The starting design was an antibody Fv modelled against a YlxR domain-containing protein from Actinomycetota. All structures and binding effects described here were predicted by computation, not measured.

Target: MAITSDTPAPGPVRTCVGCRARAAASELLRVVAGSDAGGTPALVPDPDRRAPGRGAHLHPTLECWELAARRRAFPRALRSGVPLAGAPVEDYLASLHHQSDPQHDRPETGARSS

Starting design: VH: QVQLQESGPGLVAPSQSLSITCTVSGFPRIIPIVNWVRQPPGKGLEWLGMILGDGRTFYNSALKSRLSISKDNSKSQVFLKMNSLHTDDTARYYCARETVSGTYYWGQGTTVTVSS VL: DIVLTQSPASLSASVGETVTITCRASGNADGTIAWYQQKQGKSPQLLVYYASNLADGVPSRFSGSGSGTQYSLKINSLQPDDFGSYYCQHADLTTTFGGGTKLEIK

Predicted structure:
């Protein structure tokens, strides 16, 4: 049931690989296989949705990131033959909280040590 | 280091409710995914449920009607409540922090005996 | 929900022997199987994650394998410290443990 209401047709809809809820692609982070800064195979954030190849979509939250990891959703969705490091995505998620108004004087909600 | 410590009542009468507190230290201000697992004496591990950092909960379907998991981020605590206790609910109860692979860092566990 | 059937339920073996414990999933587990060791009176300890990745500090005589619905844990050259109980685990939005295998000294 892609369009069922009086609302205008939405943009592309994708499934979050973490929580499996459907959302507008603009609300999700696209993640692709690539390399980290040191050349290690890694999951790479693609917020502009420009990177070639297979992608997977994720709510840009630590919760959905952790759900996706526990289920090995990225190796499955990206069809990777090698293990992919998660640090670039984790760093990206942490940076989203830094973009918040610092006036609230709160710790980053998207950056958790672990 | 993340550390988890369970605190529970020890002995509880049948038909009453069980409340166990998991105190989590070493986290940032938001508690990550925390799981509850129990182990009856001489038996295996049974997953009870989990709570996500955003408050969503998931439960073992066989026990869901009797379970409630909640948290208080300001106190770094996660709570397990189980209603309508039976003697079969006698077990060691663990809380565990989940890693990115879905595996656990376990607390020490707390023993709960359900007996009149 | 996926059900994990672990076998054998108990196993007696001597130091130096090699043993294999199996874990069968009722549906495709996609390699999201972990193995834990639990010694009496202690919390479980992670041995293997993602079916075949050895956790830090775990001796190389432990190995995991499998895919789809069939998974196994192999312990080569048993040591006295290896006796205890072993559990497989599958985690999706819910989590399931196998029934356990008690490994006893013969």
């Amino acid at each position: 049931m892609a369009i069922t209401s009086d609302t205008p047709a939405p943009g592309p809809v994708r499934t979050c690989v973490g929580c499996r809820a459907r959302a507008a692609a603009s609300e999700l982070l696209r993640v692709v296989a690539g390399s980290d800064a040191g050349g290690t195979p890694a999951l790479v954030p693609d917020p502009d949705r420009r990177a070639p190849g297979r992608g997977a979509h994720l709510h840009p939250t630590l919760e959905c990131w952790e759900l996706a990891a526990r289920r090995r959703a990225f190796p499955r969705a990206l069809r990777s033959g090698v293990p992919l490091a998660g640090a670039p995505v984790e760093d990206y998620l942490a940076s989203l909280h830094h973009q918040s108004d610092p006036q609230h004087d709160r710790p980053e909600t998207g950056a958790r040590s672990s | 280091q993340v550390q988890l410590q369970e605190s529970g009542p020890g002995l509880v009468a049948p038909s009453q409710s069980l409340s166990i507190t998991c105190t989590v230290s070493g986290f940032p201000r938001i508690i990550p995914i925390v799981n509850w697992v129990r182990q009856p004496p001489g038996k295996g591990l049974e997953w009870l449920g989990m709570i996500l950092g955003d408050g969503r909960t998931f439960y073992n379907s066989a026990l869901k009607s009797r379970l409630s998991i909640s948290k208080d981020n300001s106190k770094s605590q996660v709570f397990l409540k189980m209603n309508s206790l039976h003697t079969d609910d006698t077990a060691r109860y663990y809380c565990a922090r989940e890693t990115v692979s879905g595996t656990y860092y376990w607390g020490q566990g707390t023993t709960v005996t359900v007996s009149s | 929900d996926i059900v994990l059937t672990q076998s054998p339920a108990s196993l007696s073996a001597s130091v130096g022997e090699t043993v294999t414990i199996t874990c069968r999933a009722s549906g495709n587990a996609d390699g999201t199987i972990a193995w834990y060791q639990q010694k009496q009176g202690k919390s479980p300890q992670l041995l293997v994650y993602y079916a075949s990745n050895l956790a830090d500090g775990v001796p190389s005589r432990f190995s995991g394998s499998g895919s789809g619905t069939q998974y196994s844990l192999k312990i080569n050259s048993l040591q006295p410290d290896d006796f205890g109980s072993y559990y497989c685990q599958h985690a999706d939005l819910t989590t399931t443990f196998g029934g356990g295998t008690k490994l006893e000294i013969k």

Residues are numbered sequentially along each chain, not by an antibody convention. The Fv sat on an arginine-rich, largely helical patch. Heavy-chain Glu98 formed a salt bridge with target Arg70, light-chain Asp92 with target Arg20 and Arg71, and light-chain Asp30 with target Arg76. Heavy-chain Leu52 and light-chain Leu93 lay against target Leu67. This design was the first reference, meaning the best so far, from which each mutant was made and against which it was judged.

## Mutant 1

Heavy-chain R56Y was combined with light-chain Y50E. The arginine had grazed target Cys19, Glu63 and Cys64, while the tyrosine had contacted target Arg72 and hydrogen-bonded to the Ala69 backbone. The mutant ranked far lower. It had no reliable pose, and neither mutation could be singled out.

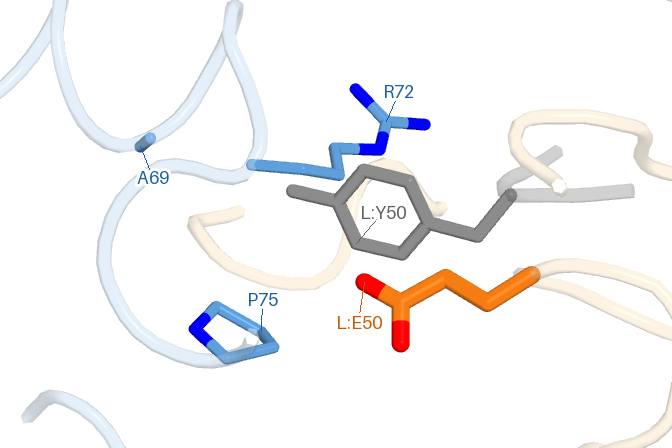
Light-chain Y50E (old side chain gray, new orange) near target Ala69, Arg72 and Pro75 (blue). Throughout, dashed lines are the polar contacts of just the one model drawn; the text counts only contacts that most of the models share.

## Mutant 2

Heavy-chain S101Y changed a serine without steady contacts, and light-chain L93F replaced a leucine resting on target Leu67. The pair was computed to be strongly unfavorable. No dependable pose emerged; either added ring may have crowded the interface.

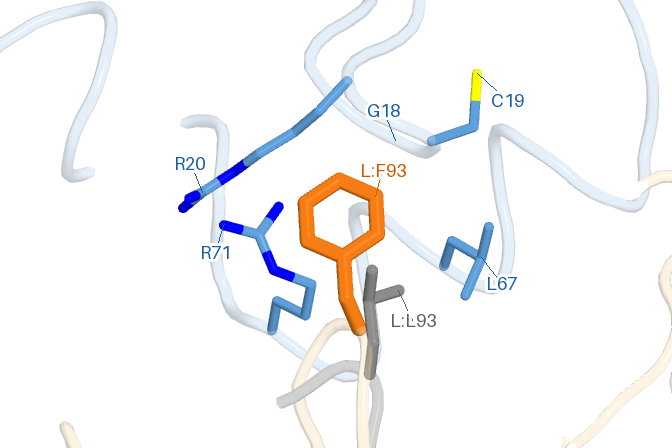
Light-chain L93F near target Cys19, Leu67 and Arg71.

## Mutant 3

Heavy-chain E98Q neutralized the CDR-H3 glutamate paired with target Arg70. The modelled interaction got weaker. Glutamine still hydrogen-bonded to Arg70 in a shifted pose, suggesting that the negative charge itself mattered.

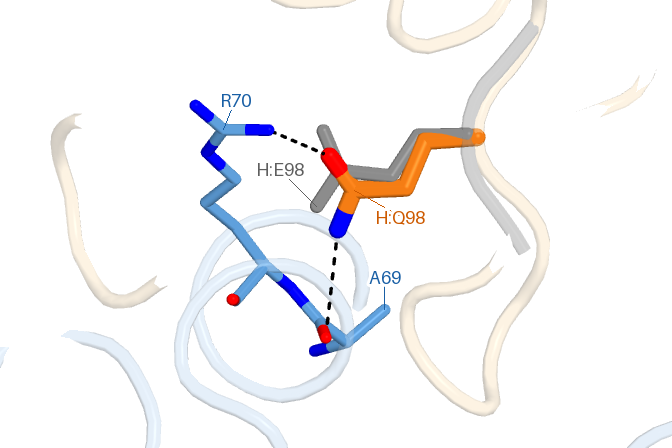
Heavy-chain E98Q near target Ala69 and Arg70, overlaid in the new pose.

## Mutant 4

Heavy-chain V100K replaced a CDR-H3 valine that only brushed target Glu66, Ala69 and Glu90. This mutant came out ahead in the prediction and became the reference. The long, positive lysine formed a salt bridge with Glu90, the likely source of the gain. The pose also moved, bringing light-chain Leu93 against target Cys19.

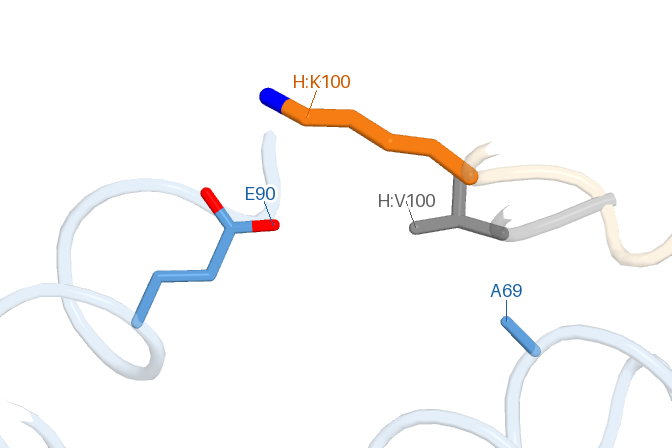
Heavy-chain V100K near target Ala69 and Glu90.

## Mutant 5

Heavy-chain D54Y removed a CDR-H2 aspartate that lay against target Glu63, making a backbone hydrogen bond despite their like charges. It ranked lower. Tyrosine contacted target Leu62 and Glu63, but the Fv shifted and heavy-chain Lys100 lost its salt bridge, which may have outweighed any relief of repulsion.

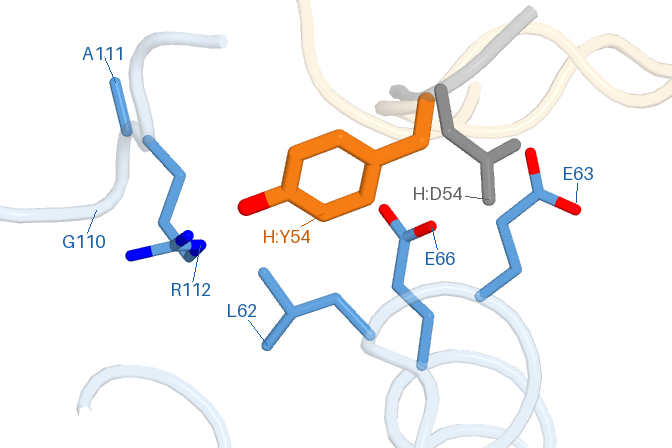
Heavy-chain D54Y near target Leu62, Glu63 and Glu66, overlaid in the new pose.

## Mutant 6

Heavy-chain L52S and light-chain L93A shortened both leucines on target Leu67, which also touched target Glu63 and Cys19, respectively. The prediction put this mutant far behind. It could not be placed confidently, plausibly because too much nonpolar contact was gone.

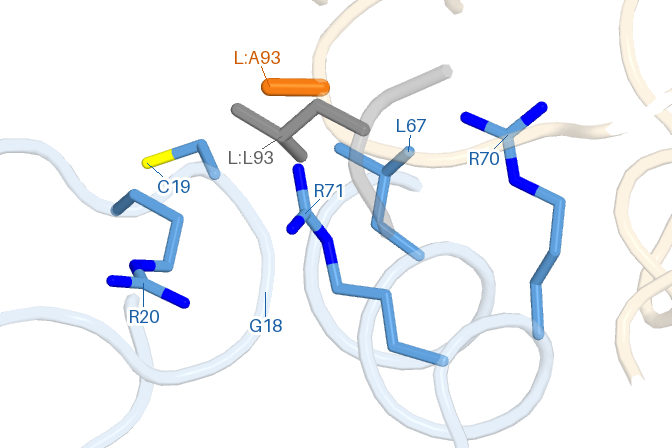
Light-chain L93A near target Cys19, Arg20 and Leu67.

## Mutant 7

Heavy-chain R29Y altered a CDR-H1 residue with no steady contact, while heavy-chain K100V removed the partner of target Glu90. The modelled interaction got much weaker. Tyr29 found no stable contact, and Val100 merely grazed target Arg70. In the shifted pose, heavy-chain Arg56 met target Cys19 and light-chain Leu93 left target Leu67. The lost salt bridge probably contributed.

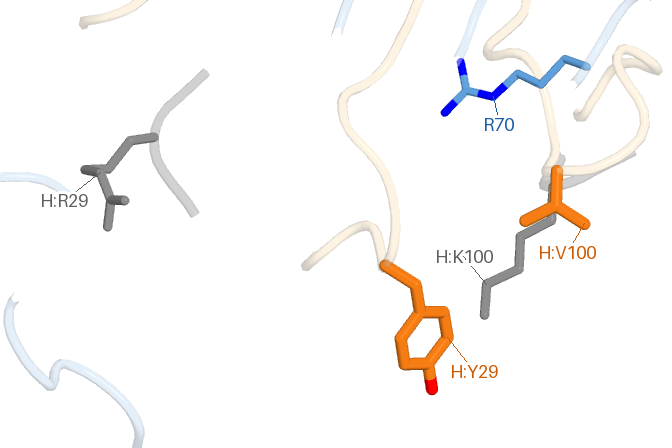
Heavy-chain R29Y and K100V with target Arg70, overlaid in the new pose.

## Mutant 8

Heavy-chain D54K reversed the charge beside target Glu63, and light-chain D92H replaced an aspartate that bridged to target Arg71 and made a backbone hydrogen bond to Arg70. Together they ranked far lower. The lysine retained Glu63 contact without a salt bridge, and the histidine made only a backbone hydrogen bond to Arg71. The interface rearranged: heavy-chain Glu98 gained target Arg71, but heavy-chain Met50 left target Arg70 and heavy-chain Lys100 left target Glu90. The two mutations' effects were not separable.

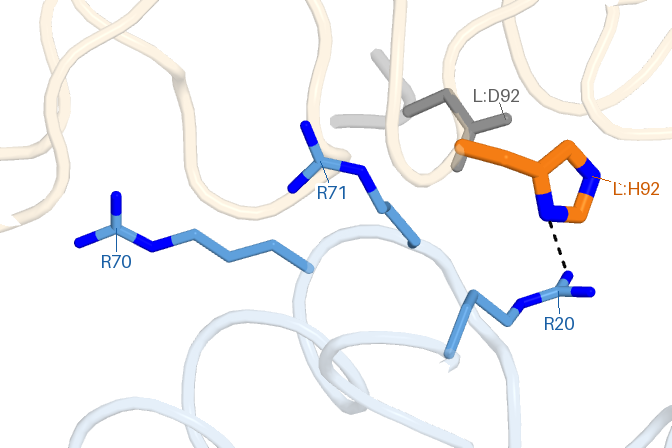
Light-chain D92H near target Arg20, Arg70 and Arg71.

## Mutant 9

Light-chain A91D put an acid in CDR-L3, where alanine had lightly touched target Arg70 and Arg71. It was computed to be highly unfavorable. No reliable pose was available to explain why, though a charge in a confined site may lose water without pairing well.

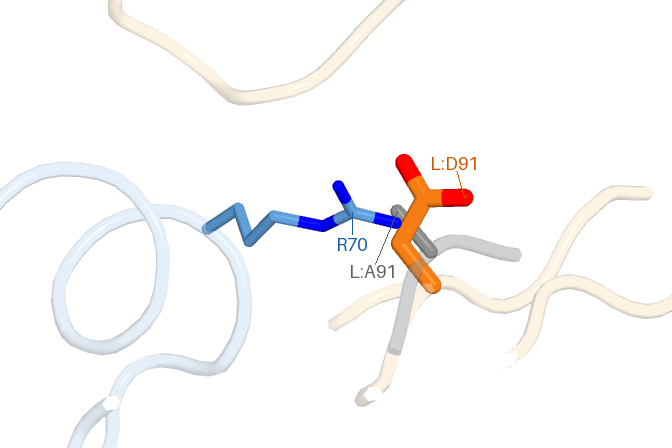
Light-chain A91D near target Arg70.

## Mutant 10

Light-chain Y50R replaced the CDR-L2 tyrosine contacting target Arg72 and the Ala69 backbone. The ranking was essentially unchanged, and the reference was kept. Arginine still lay against Arg72 despite the like charge, while the Ala69 hydrogen bond disappeared and light-chain Thr32 left target Arg71. Contact from a large side chain may have sufficed here.

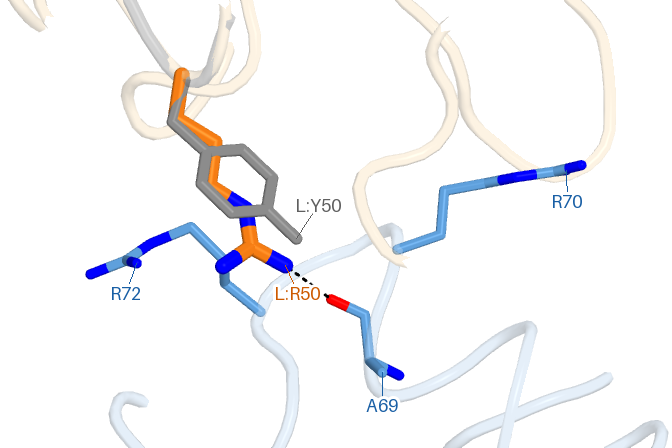
Light-chain Y50R near target Ala69, Arg70 and Arg72, overlaid in the new pose.

## Mutant 11

Heavy-chain L52A trimmed the CDR-H2 leucine resting on target Glu63 and Leu67. This single mutation came out far behind in the prediction. The Fv had no dependable placement, suggesting that the leucine's nonpolar bulk helped seat it on the helix.

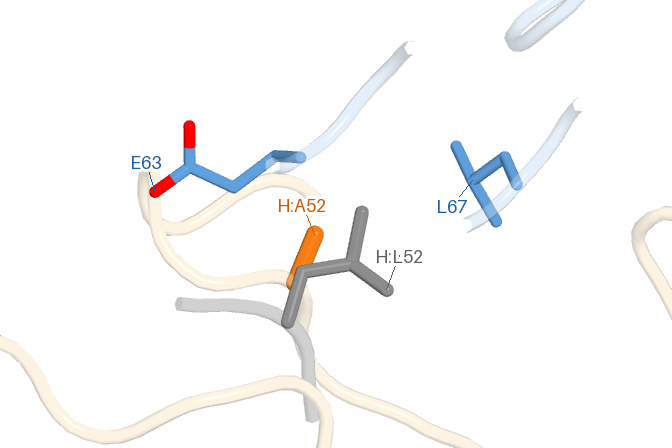
Heavy-chain L52A near target Glu63 and Leu67.

## Mutant 12

Light-chain L93M exchanged the leucine touching target Cys19 and Leu67 for a flexible, unbranched residue. The modelled interaction weakened. In an altered pose, methionine touched target Cys19 and Arg20 but not Leu67, so shape apparently mattered as well as hydrophobicity.

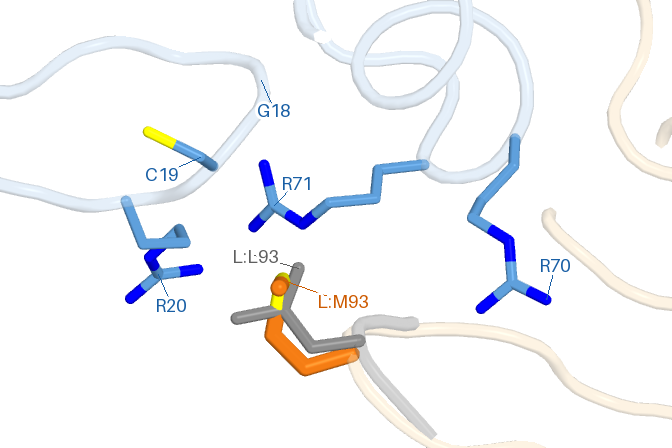
Light-chain L93M near target Cys19 and Arg20, overlaid in the new pose.

## Mutant 13

Heavy-chain K100T substituted threonine for the lysine paired with target Glu90. The mutant ranked much lower. No convincing pose was found; like valine, threonine presumably lacked the reach and charge to hold Glu90.

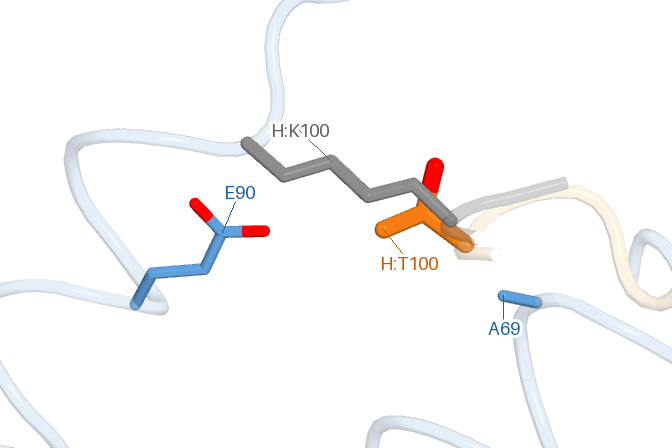
Heavy-chain K100T near target Ala69 and Glu90, overlaid in the earlier pose.

## Mutant 14

Light-chain G31D and A91N enlarged two small residues, the glycine skimming target Arg72 and the alanine target Arg70 and Arg71. The combination was computed to be favorable and became the reference. Asp31 settled against Arg72 and Asn91 against Arg70. Light-chain Asp30 also gained a backbone hydrogen bond to Arg72, and light-chain Leu93 reached Arg71. A closer fit around these arginines probably helped, although neither mutation was tested alone.

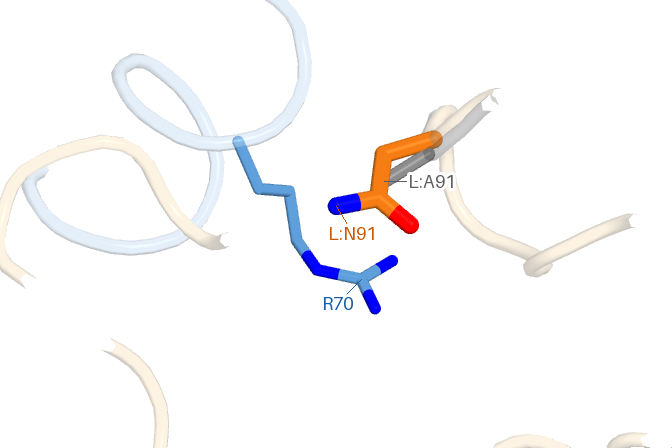
Light-chain A91N near target Arg70, overlaid in the new pose.

## Mutant 15

Heavy-chain M50D placed an acid where methionine lay against target Arg70. In the prediction it fell far behind. The pose became uncertain, perhaps because a short carboxylate could not replace the nonpolar surface supporting the arginine.

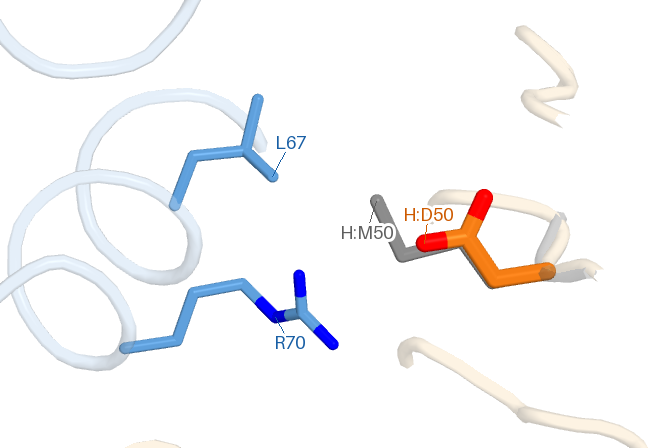
Heavy-chain M50D near target Leu67 and Arg70, overlaid in the earlier pose.

## Mutant 16

Light-chain T32A shortened a CDR-L1 threonine contacting target Arg71 and Arg72. It ranked about level with the reference and was not carried forward. The pose shifted and alanine only brushed target Arg70, Arg71 and Arg72, implying that the threonine's contacts were dispensable.

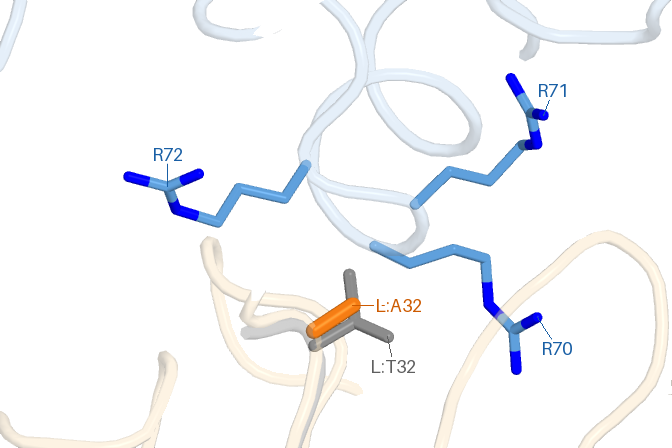
Light-chain T32A near target Arg70, Arg71 and Arg72.

## Mutant 17

Heavy-chain F58R replaced a CDR-H2 phenylalanine that had no consistent target contact. The mutation was computed to be unfavorable. Arginine formed a salt bridge with target Glu63, and heavy-chain Ile33 and Gly53 engaged target Glu66. However, hydrogen bonds were lost from heavy-chain Asn35 to target Arg70, heavy-chain Asp54 to target Glu63, and light-chain Asp30 to target Arg72, possibly outweighing those gains.

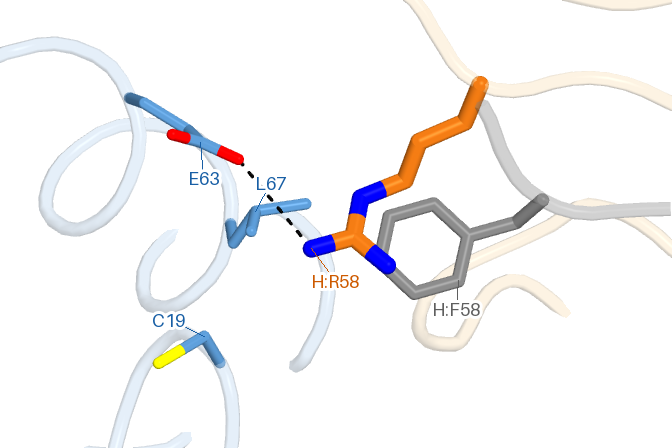
Heavy-chain F58R near target Cys19, Glu63 and Leu67.

## Final design

Mutant 14, carrying heavy-chain V100K with light-chain G31D and A91N, was the best overall and ranked far higher than the start.

Final design: VH: QVQLQESGPGLVAPSQSLSITCTVSGFPRIIPIVNWVRQPPGKGLEWLGMILGDGRTFYNSALKSRLSISKDNSKSQVFLKMNSLHTDDTARYYCARETKSGTYYWGQGTTVTVSS VL: DIVLTQSPASLSASVGETVTITCRASGNADDTIAWYQQKQGKSPQLLVYYASNLADGVPSRFSGSGSGTQYSLKINSLQPDDFGSYYCQHNDLTTTFGGGTKLEIK

Its interface was predicted with moderate confidence. It also included a target loop, with heavy-chain Pro28 on target Pro102 and CDR-H3 hydrogen-bonded to target Arg106 and Glu108, although no mutant isolated these contacts.

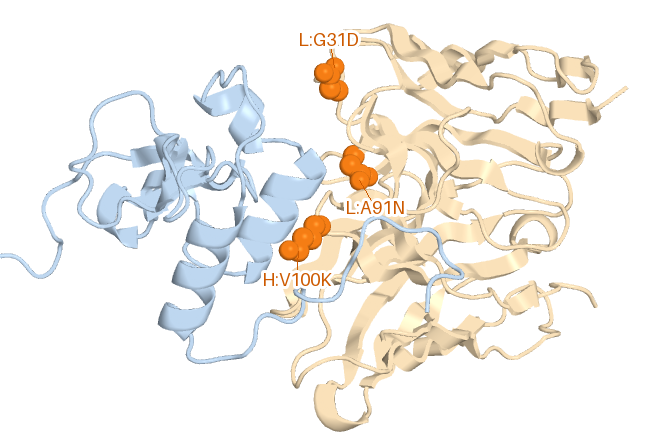
The final complex, with the target pale blue, the binder pale orange and mutated side chains as orange spheres.

## What the target wants

The predictions favored a close, chemically mixed fit around target Arg70: an acid at heavy-chain 98, methionine at heavy-chain 50 and a neutral residue at light-chain 91, where asparagine was favorable together with light-chain Asp31. They also favored leucines at heavy-chain 52 and light-chain 93 against target Leu67, and lysine at heavy-chain 100 to reach target Glu90. Light-chain Asp30 and Asp92 paired with the surrounding arginines but were not tested alone, while light-chain 32 tolerated alanine and light-chain 50 arginine.

The predictions argued against shrinking or reshaping the leucines, removing established salt bridges, or putting tyrosine at heavy-chain 54. Opposite charge alone was a poor guide: despite the target's many arginines, aspartate at heavy-chain 50 or light-chain 91 was computed to be strongly unfavorable.